Editing a nanobody against a DUF1805 protein

Target, a DUF1805 domain-containing protein from Bacillota: MVINVQNIELKKGSVLGIEIDYPKTKFLSITVSNIGYVMCGILDVKILDALHLERRIIAAKIPGASNLMDLLSLQITEVTETAAKIGIKVGMTGEEAINGMLDAKIPK

Starting nanobody: DVQLQESGGGLVQAGGSLRLSCAASGSSSKFYSMGWWRQAPGKEREFVALIHSDGTTDLADSVKGRFTISIDSAENTLALQMNRLKPEDTAVYYCFAVNDYQYWGQGTQVTVSS

Backbone model:
Amino acid sequence: MVINVQNIELKKGSVLGIEIDYPKTKFLSITVSNIGYVMCGILDVKILDALHLERRIIAAKIPGASNLMDLLSLQITEVTETAAKIGIKVGMTGEEAINGMLDAKIPK
Amino acid sequence: DVQLQESGGGLVQAGGSLRLSCAASGSSSKFYSMGWWRQAPGKEREFVALIHSDGTTDLADSVKGRFTISIDSAENTLALQMNRLKPEDTAVYYCFAVNDYQYWGQGTQVTVSS
């Protein structure tokens, strides 16, 4: 099992990329500290909203990603209700969503 | 591998309707989601509509109430019914599908004249 942790420098700030190789499964995520994350196709957005809405989780799902750069460039297909409230939408790239989270990190 | 082929594009007057289709072929016929993006000249590609394997749909605000997305899962055929078309809907429309990878079609031109 290989765990890779990578600091990703974007124009609006630094974020953390995580890649974990499980048996027959690759886990990929990019997190904006204390705000939210984008994650590969394993993420169950519907469960987060259905059972954990009170947590106000900001998350977006990007299926079809093979690496961390794919999470930046590929299309989001599902977002949590809270992510939608801050302007993160289906059809954005992962980078656009991460930039939206970085903007939310700055008050006002 | 997977190939997506759009059809049904063309020229239509404002207020008119078009129905786009997308046929999927290749080794896999199961997708988590299928949908449509579009790109107007000089603009970035933008989301139009998505349908998920559980039957739920997402539509861009600009097309809600006018466009309907559907899928025939037996044939992996995606459709977009576009009603009350506006000149602003003029774009190349791309079929999208995703399973282990995100796939794009070659695009079909929709032109809405005033």
């Amino acid at each position: 099992m290989v765990i890779n942790v990578q600091n990703i420098e974007l124009k609006k700030g630094s974020v953390l990329g995580i890649e974990i190789d499980y048996p027959k499964t690759k886990f990929l995520s990019i997190t904006v500290s204390n705000i939210g994350y984008v994650m590969c196709g394993i993420l169950d957005v519907k469960i987060l909203d259905a059972l954990h809405l009170e947590r106000r989780i900001i998350a977006a799902k990007i299926p079809g990603a093979s690496n961390l750069m794919d999470l930046l460039s590929l299309q989001i297909t599902e977002v949590t209700e809270t992510a939608a409230k801050i302007g993160i939408k289906v059809g954005m790239t992962g980078e656009e969503a991460i930039n939206g989270m970085l903007d939310a990190k700055i008050p006002k | 591998d997977v190939q997506l082929q759009e059809s049904g594009g063309g020229l239509v007057q404002a207020g008119g309707s078009l129905r786009l289709s997308c046929a999927a072929s290749g080794s896999s016929s199961k997708f988590y989601s299928m949908g449509w993006w579009r790109q107007a000249p000089g603009k970035e590609r933008e989301f139009v509509a998505l349908i998920h394997s559980d039957g739920t749909t997402d539509l861009a605000d600009s097309v809600k109430g006018r466009f309907t997305i559907s899928i025939d899962s037996a044939e992996n055929t995606l459709a977009l019914q576009m009603n009350r078309l506006k000149p602003e809907d003029t774009a190349v429309y791309y079929c999208f599908a995703v399973n282990d990878y995100q796939y794009w079609g070659q695009g079909t031109q929709v032109t809405v004249s005033s």

The site centres on the target's loop residue Gln75 and strand residue Thr77, with Pro63, Val90, Gly91 and the helical Lys46 around them. The nanobody meets it with CDR2, CDR3 and the framework residues Trp37, Phe47 and Trp104. Numbering is sequential along each chain, not by an antibody scheme. Every structure and binding effect described here is computed, not measured. Each design edits the running best, initially the starting nanobody, and is compared with it.

Design 1. What does L50M/V98I, in CDR2 and CDR3, do? Result: Predicted affinity decreases sharply. The binder's Leu50 packs against target Thr77, and its Val98 against target Pro63, but the variant has no reliable docking position. Both edits stay hydrophobic, so shape may matter more than polarity here.

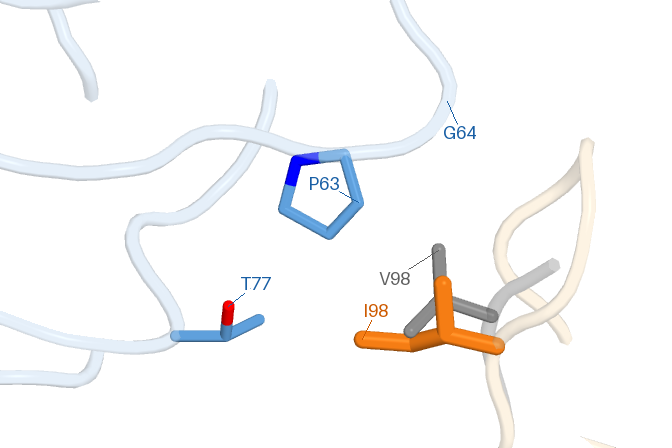
V98I near target Pro63, Gly64 and Thr77, with the old side chain gray, the new one orange and target residues blue. Here and below, any dashes link polar atoms that lie close in one sampled model; the description keeps to bonds found in a majority of the models.

Design 2. How does T56V/F96L, in CDR2 and CDR3, fare? Result: It comes out far behind in the prediction. The binder's Thr56 grazes target Lys46, and its Phe96 rests on target Gln75 and Thr77. Neither replacement keeps a lasting contact. Leucine may be too small to cover the surface that the ring does.

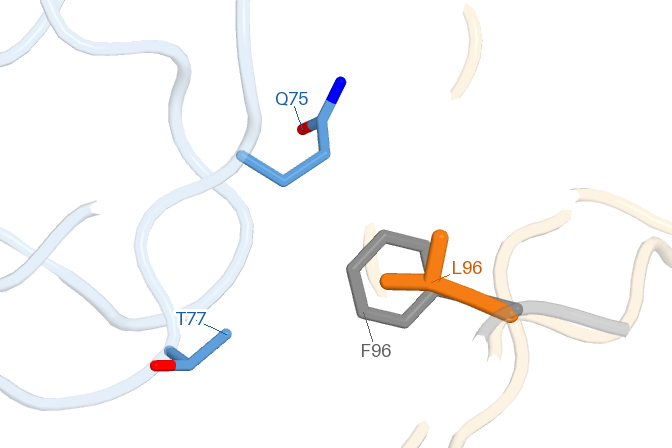
F96L beside target Gln75 and Thr77.

Design 3. What follows from L50F/Q102H, in CDR2 and CDR3? Result: The pair is predicted to impair binding severely. The binder's Gln102 hydrogen-bonds to the backbone of target Pro63 and Gln75 and packs against Leu74 and Gln75. Histidine may not reproduce that geometry, and phenylalanine may crowd target Thr77, but no dependable pose emerges to tell.

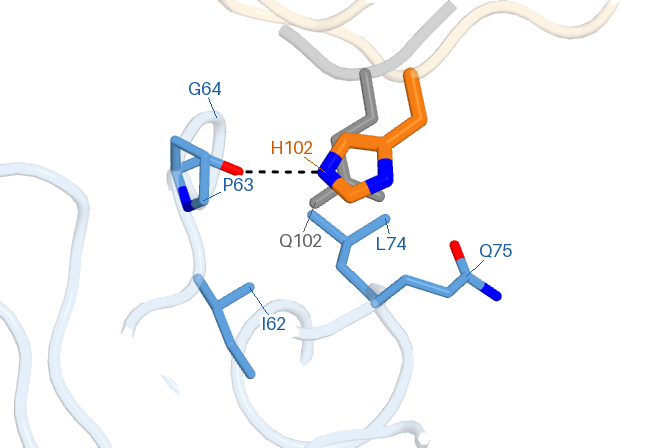
Q102H with target Pro63, Leu74 and Gln75.

Design 4. How does Y32F/Q102L, in CDR1 and CDR3, compare? Result: It is a much poorer predicted binder, and its placement is uncertain. The binder's Tyr32 only brushes target Pro63. The likelier cause is Q102L, since a leucine side chain cannot hydrogen-bond to the target backbone.

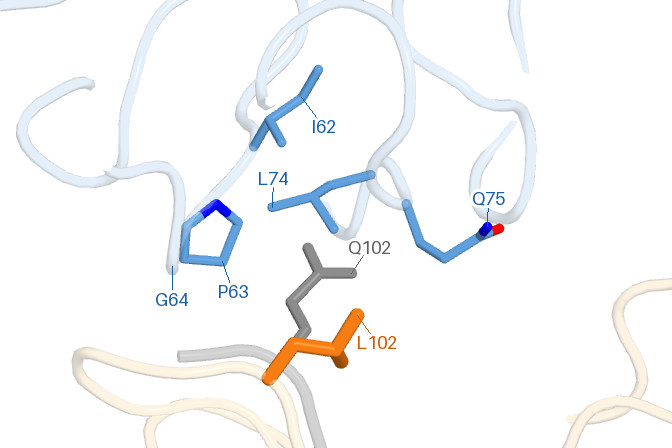
Q102L laid onto the earlier pose, near target Pro63, Leu74 and Gln75.

Design 5. What happens with D100L/Q102Y, both in CDR3? Result: The pair is predicted to be highly damaging, with no convincing complex. The binder's Asp100 makes only glancing contact with target Gly64. Tyrosine at 102 can form hydrogen bonds, but its bulky ring probably cannot place them where glutamine does.

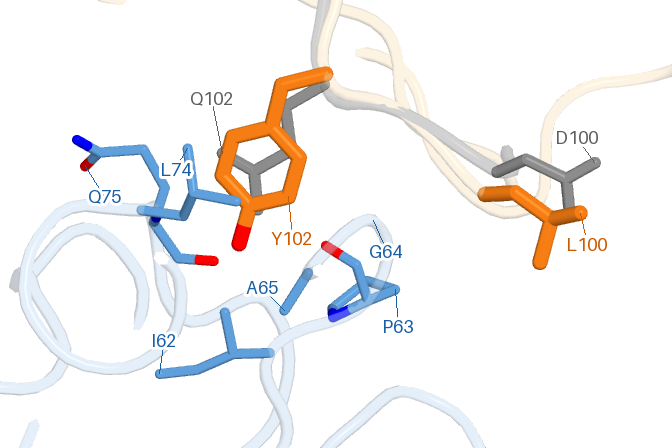
D100L/Q102Y laid onto the earlier pose, near target Pro63, Gly64 and Gln75.

Design 6. What is the effect of Y32S/N99K, in CDR1 and CDR3? Result: Predicted affinity increases, and this becomes the running best. The binder's Tyr32 and Asn99 skim target Pro63 and Gly64, respectively, whereas neither replacement holds a contact. Elsewhere, binder Asp58 now packs against target Val90. The benefit may be indirect and cannot be assigned to either edit.

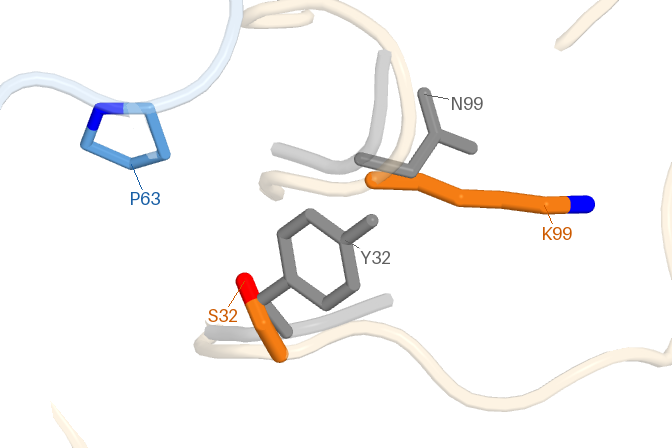
Y32S/N99K with target Pro63.

Design 7. Where does K30S/H52Y, in CDR1 and CDR2, land? Result: It falls far behind in the prediction. Binder position 30 has no lasting contact either way. The binder's His52 packs against target Thr77 and Glu78; tyrosine keeps the Glu78 contact and hydrogen-bonds to the Thr77 backbone. However, binder Asp54 loses its salt bridge to target Lys46, and binder Asp58 leaves target Val90, suggesting that the larger ring displaces CDR2.

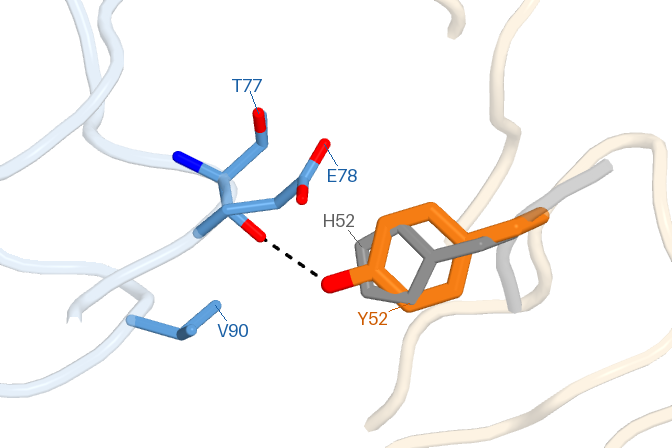
H52Y beside target Thr77, Glu78 and Val90.

Design 8. What does S32Y/L50R, in CDR1 and CDR2, do? Result: Predicted affinity decreases steeply, and the nanobody docks differently. The binder's Arg50 gives up leucine's packing on target Thr77 for a backbone hydrogen bond to Gly91, packing on Gly91 and Met92, and a salt bridge with Glu96. The restored binder Tyr32 reaches target Val90, where serine had no steady partner. A long, charged side chain at 50 probably fits the original arrangement poorly.

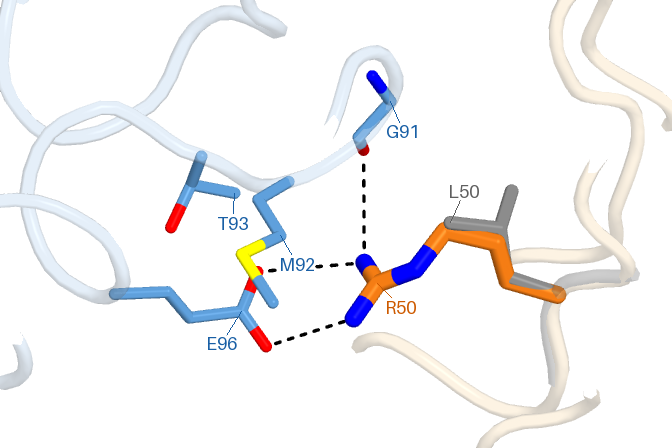
L50R near target Gly91, Met92 and Glu96, with the old binder laid onto the new pose.

Design 9. How does D54Y/Q102R, in CDR2 and CDR3, fare? Result: It is a far poorer predicted binder, with no trustworthy pose. The edits remove both the binder's Asp54, which pairs with target Lys46, and its backbone-bonding Gln102. Arginine is rich in hydrogen-bond donors but may be too long to substitute.

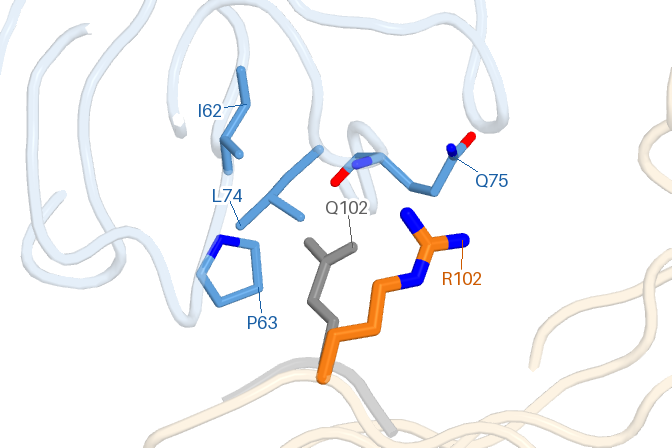
Q102R laid onto the earlier pose, near target Pro63, Leu74 and Gln75.

Design 10. What follows from F96Y/D100K, both in CDR3? Result: The pair is predicted to impair binding. The binder's Tyr96 packs against target Gln75 and Thr77 as phenylalanine does, and its Lys100 grazes target Gly64 as aspartate does. These unchanged contacts do not explain the loss.

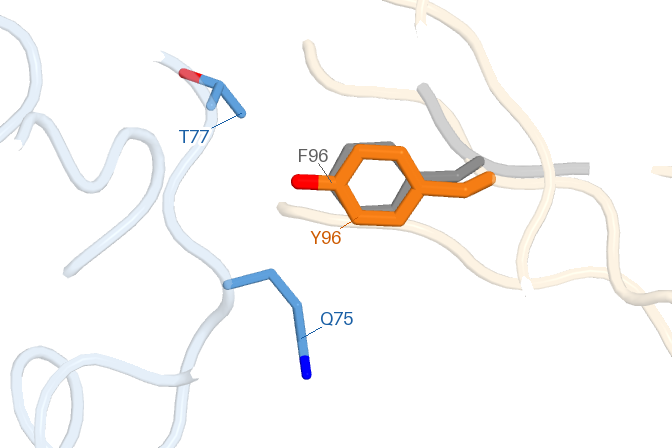
F96Y beside target Gln75 and Thr77.

Design 11. How does S28T/H52Y, in CDR1 and CDR2, compare? Result: Predicted affinity decreases greatly, and the docking is unresolved. The binder's Ser28 has no steady target partner, so suspicion falls on replacing its His52, which lies against target Thr77 and Glu78.

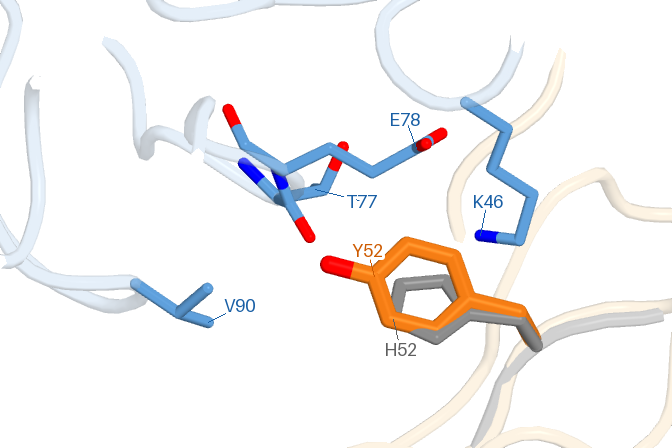
H52Y laid onto the earlier pose, near target Thr77 and Glu78.

Design 12. What happens with L50R/H52Y, both in CDR2? Result: The combination is predicted to be very damaging. The pose changes, and both binder positions leave target Thr77: Arg50 again engages target Gly91, Met92 and Glu96, while Tyr52 packs against target Lys89. New contacts apparently do not make up for the original fit.

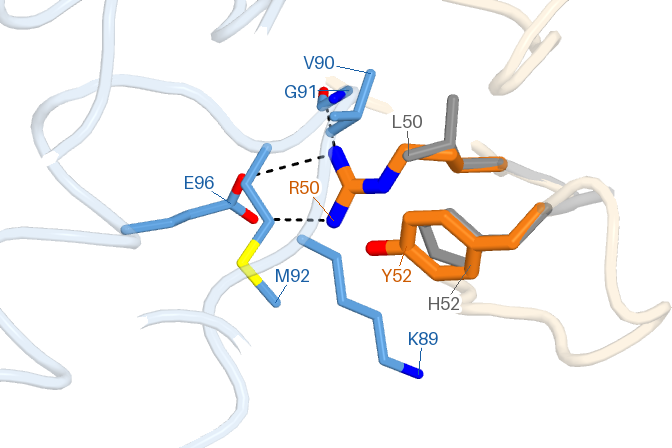
L50R/H52Y near target Lys89, Gly91, Met92 and Glu96, with the old binder laid onto the new pose.

Design 13. What is the effect of S33Y/H52Y, in CDR1 and CDR2? Result: It comes out far behind in the prediction, with no credible placement. The binder's Ser33 lightly touches target Thr77, which its His52 also contacts. Two tyrosines may overfill that space.

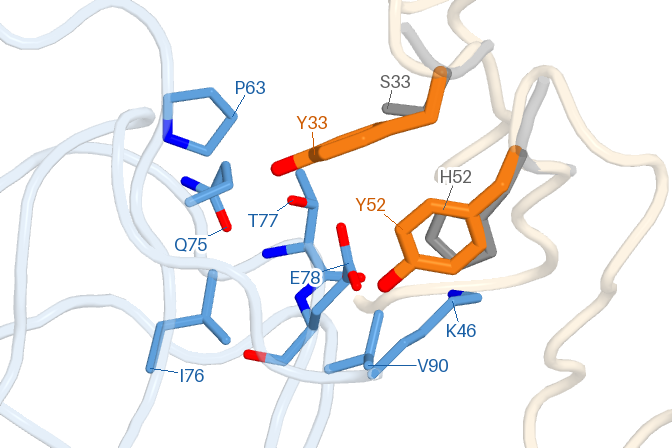
S33Y/H52Y laid onto the earlier pose, near target Gln75, Thr77 and Glu78.

Design 14. Where does D58K/V98L, in CDR2 and CDR3, land? Result: It is a much poorer predicted binder and docks unreliably. The binder's Asp58 packs against target Val90, and its Val98 against target Pro63. Either the charge reversal or the longer hydrophobic side chain could be responsible.

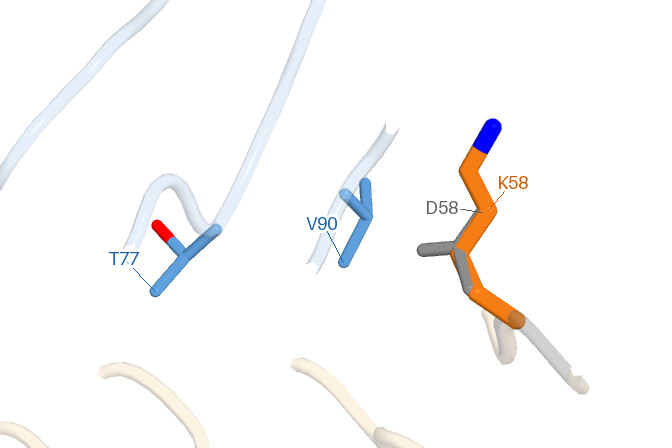
D58K laid onto the earlier pose, near target Thr77 and Val90.

Design 15. What does F96Y/V98L, both in CDR3, do? Result: The pair is predicted to impair binding heavily, leaving the pose in doubt. Tyrosine at binder position 96 retains its packing on target Gln75 and Thr77 in design 10, so the deeper loss here suggests that leucine fits poorly against target Pro63.

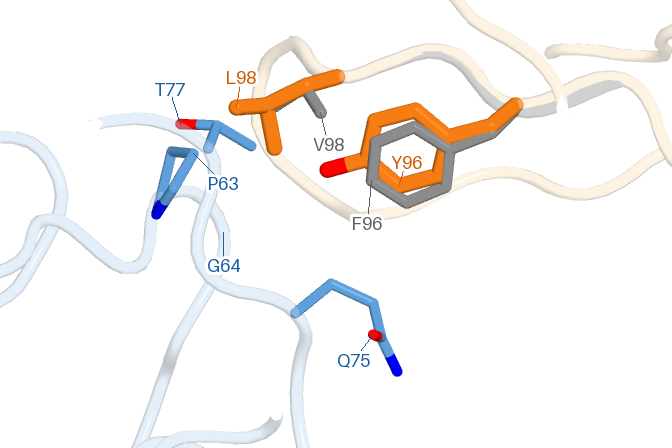
F96Y/V98L laid onto the earlier pose, near target Pro63, Gln75 and Thr77.

Design 16. How does F96N/V98W, both in CDR3, fare? Result: Predicted affinity decreases drastically, and no dependable complex forms. Asparagine removes the binder's ring from target Gln75 and Thr77, while tryptophan probably crowds target Pro63. Moving aromatic bulk along the loop seems not to preserve the fit.

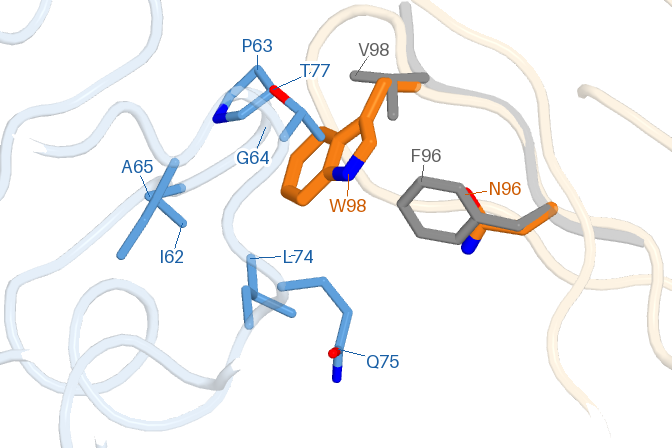
F96N/V98W laid onto the earlier pose, near target Pro63, Gln75 and Thr77.

Design 17. What follows from L50I/Y101K, in CDR2 and CDR3? Result: The pair is predicted to be advantageous and joins Y32S/N99K in the running best. The binder's Ile50 keeps leucine's packing on target Thr77, and its Lys101, like tyrosine, only skims target Gly64. Binder Thr56 now packs against target Lys46, while binder Asp58 leaves target Val90. CDR2 may settle slightly differently, though neither edit can be credited alone.

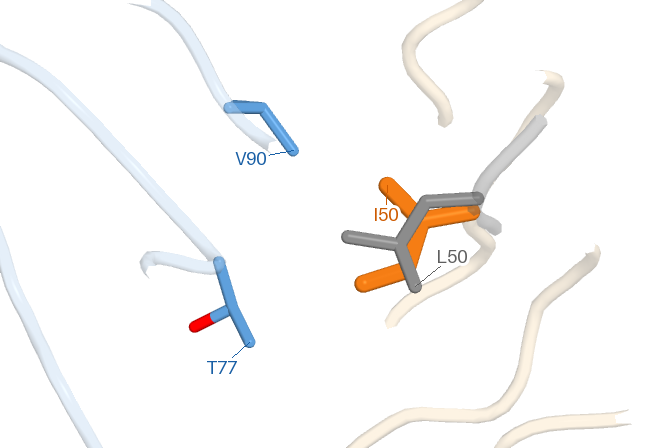
L50I beside target Thr77 and Val90.

Design 18. How does D54Y/K99F, in CDR2 and CDR3, compare? Result: The pair is predicted to be tolerated, with about equal affinity, and is not carried forward. The binder's Tyr54 only grazes target Lys46, so the salt bridge goes, as does binder Thr56's packing there. Binder position 99 still lacks a steady contact. The bridge therefore seems dispensable, pointing to Q102R as the main problem in design 9.

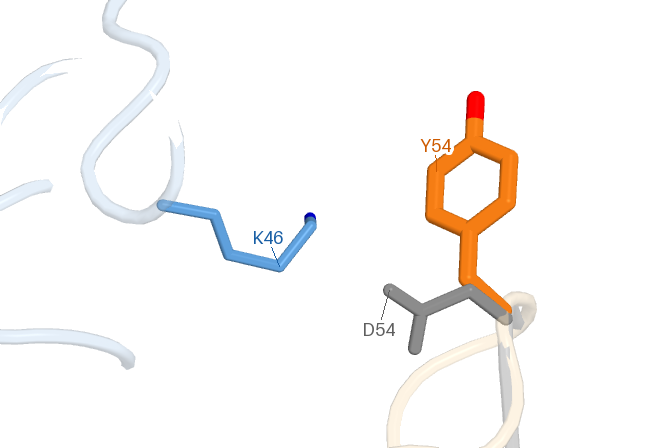
D54Y beside target Lys46.

Design 17 is the best overall. It carries Y32S/L50I/N99K/Y101K, is a better predicted binder than the start, and has a confidently modelled interface.

Final nanobody: DVQLQESGGGLVQAGGSLRLSCAASGSSSKFSSMGWWRQAPGKEREFVAIIHSDGTTDLADSVKGRFTISIDSAENTLALQMNRLKPEDTAVYYCFAVKDKQYWGQGTQVTVSS

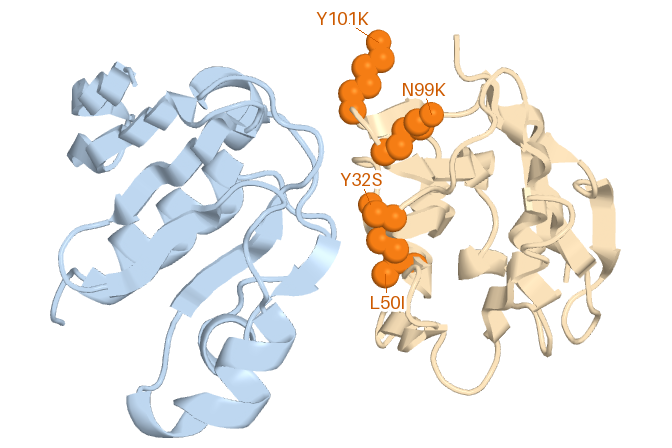
The final complex, with the target pale blue, the binder pale orange and side chains that differ from the start as orange spheres.

The predictions favor a binder that closely surrounds target Gln75 and Thr77. On the binder, Trp37 hydrogen-bonds to target Gln75, Trp104 packs against it, and Phe47 covers target Val90 and Gly91, although these framework residues are never varied. Among the edited binder positions, the predictions favor glutamine at 102 for backbone hydrogen bonds, phenylalanine at 96 over target Gln75 and Thr77, and a small valine at 98 against target Pro63. Beside target Thr77, they favor isoleucine or leucine at 50 and histidine at 52.

Binder positions 32, 99 and 101, at the margin, accept serine, lysine and lysine, respectively, and the salt bridge to target Lys46 appears optional. The predictions argue against replacing the binder's Gln102 or Phe96, enlarging Val98, placing tyrosine at 52, or placing methionine, phenylalanine or arginine at 50. Because every design pairs two edits, each of these preferences remains an inference.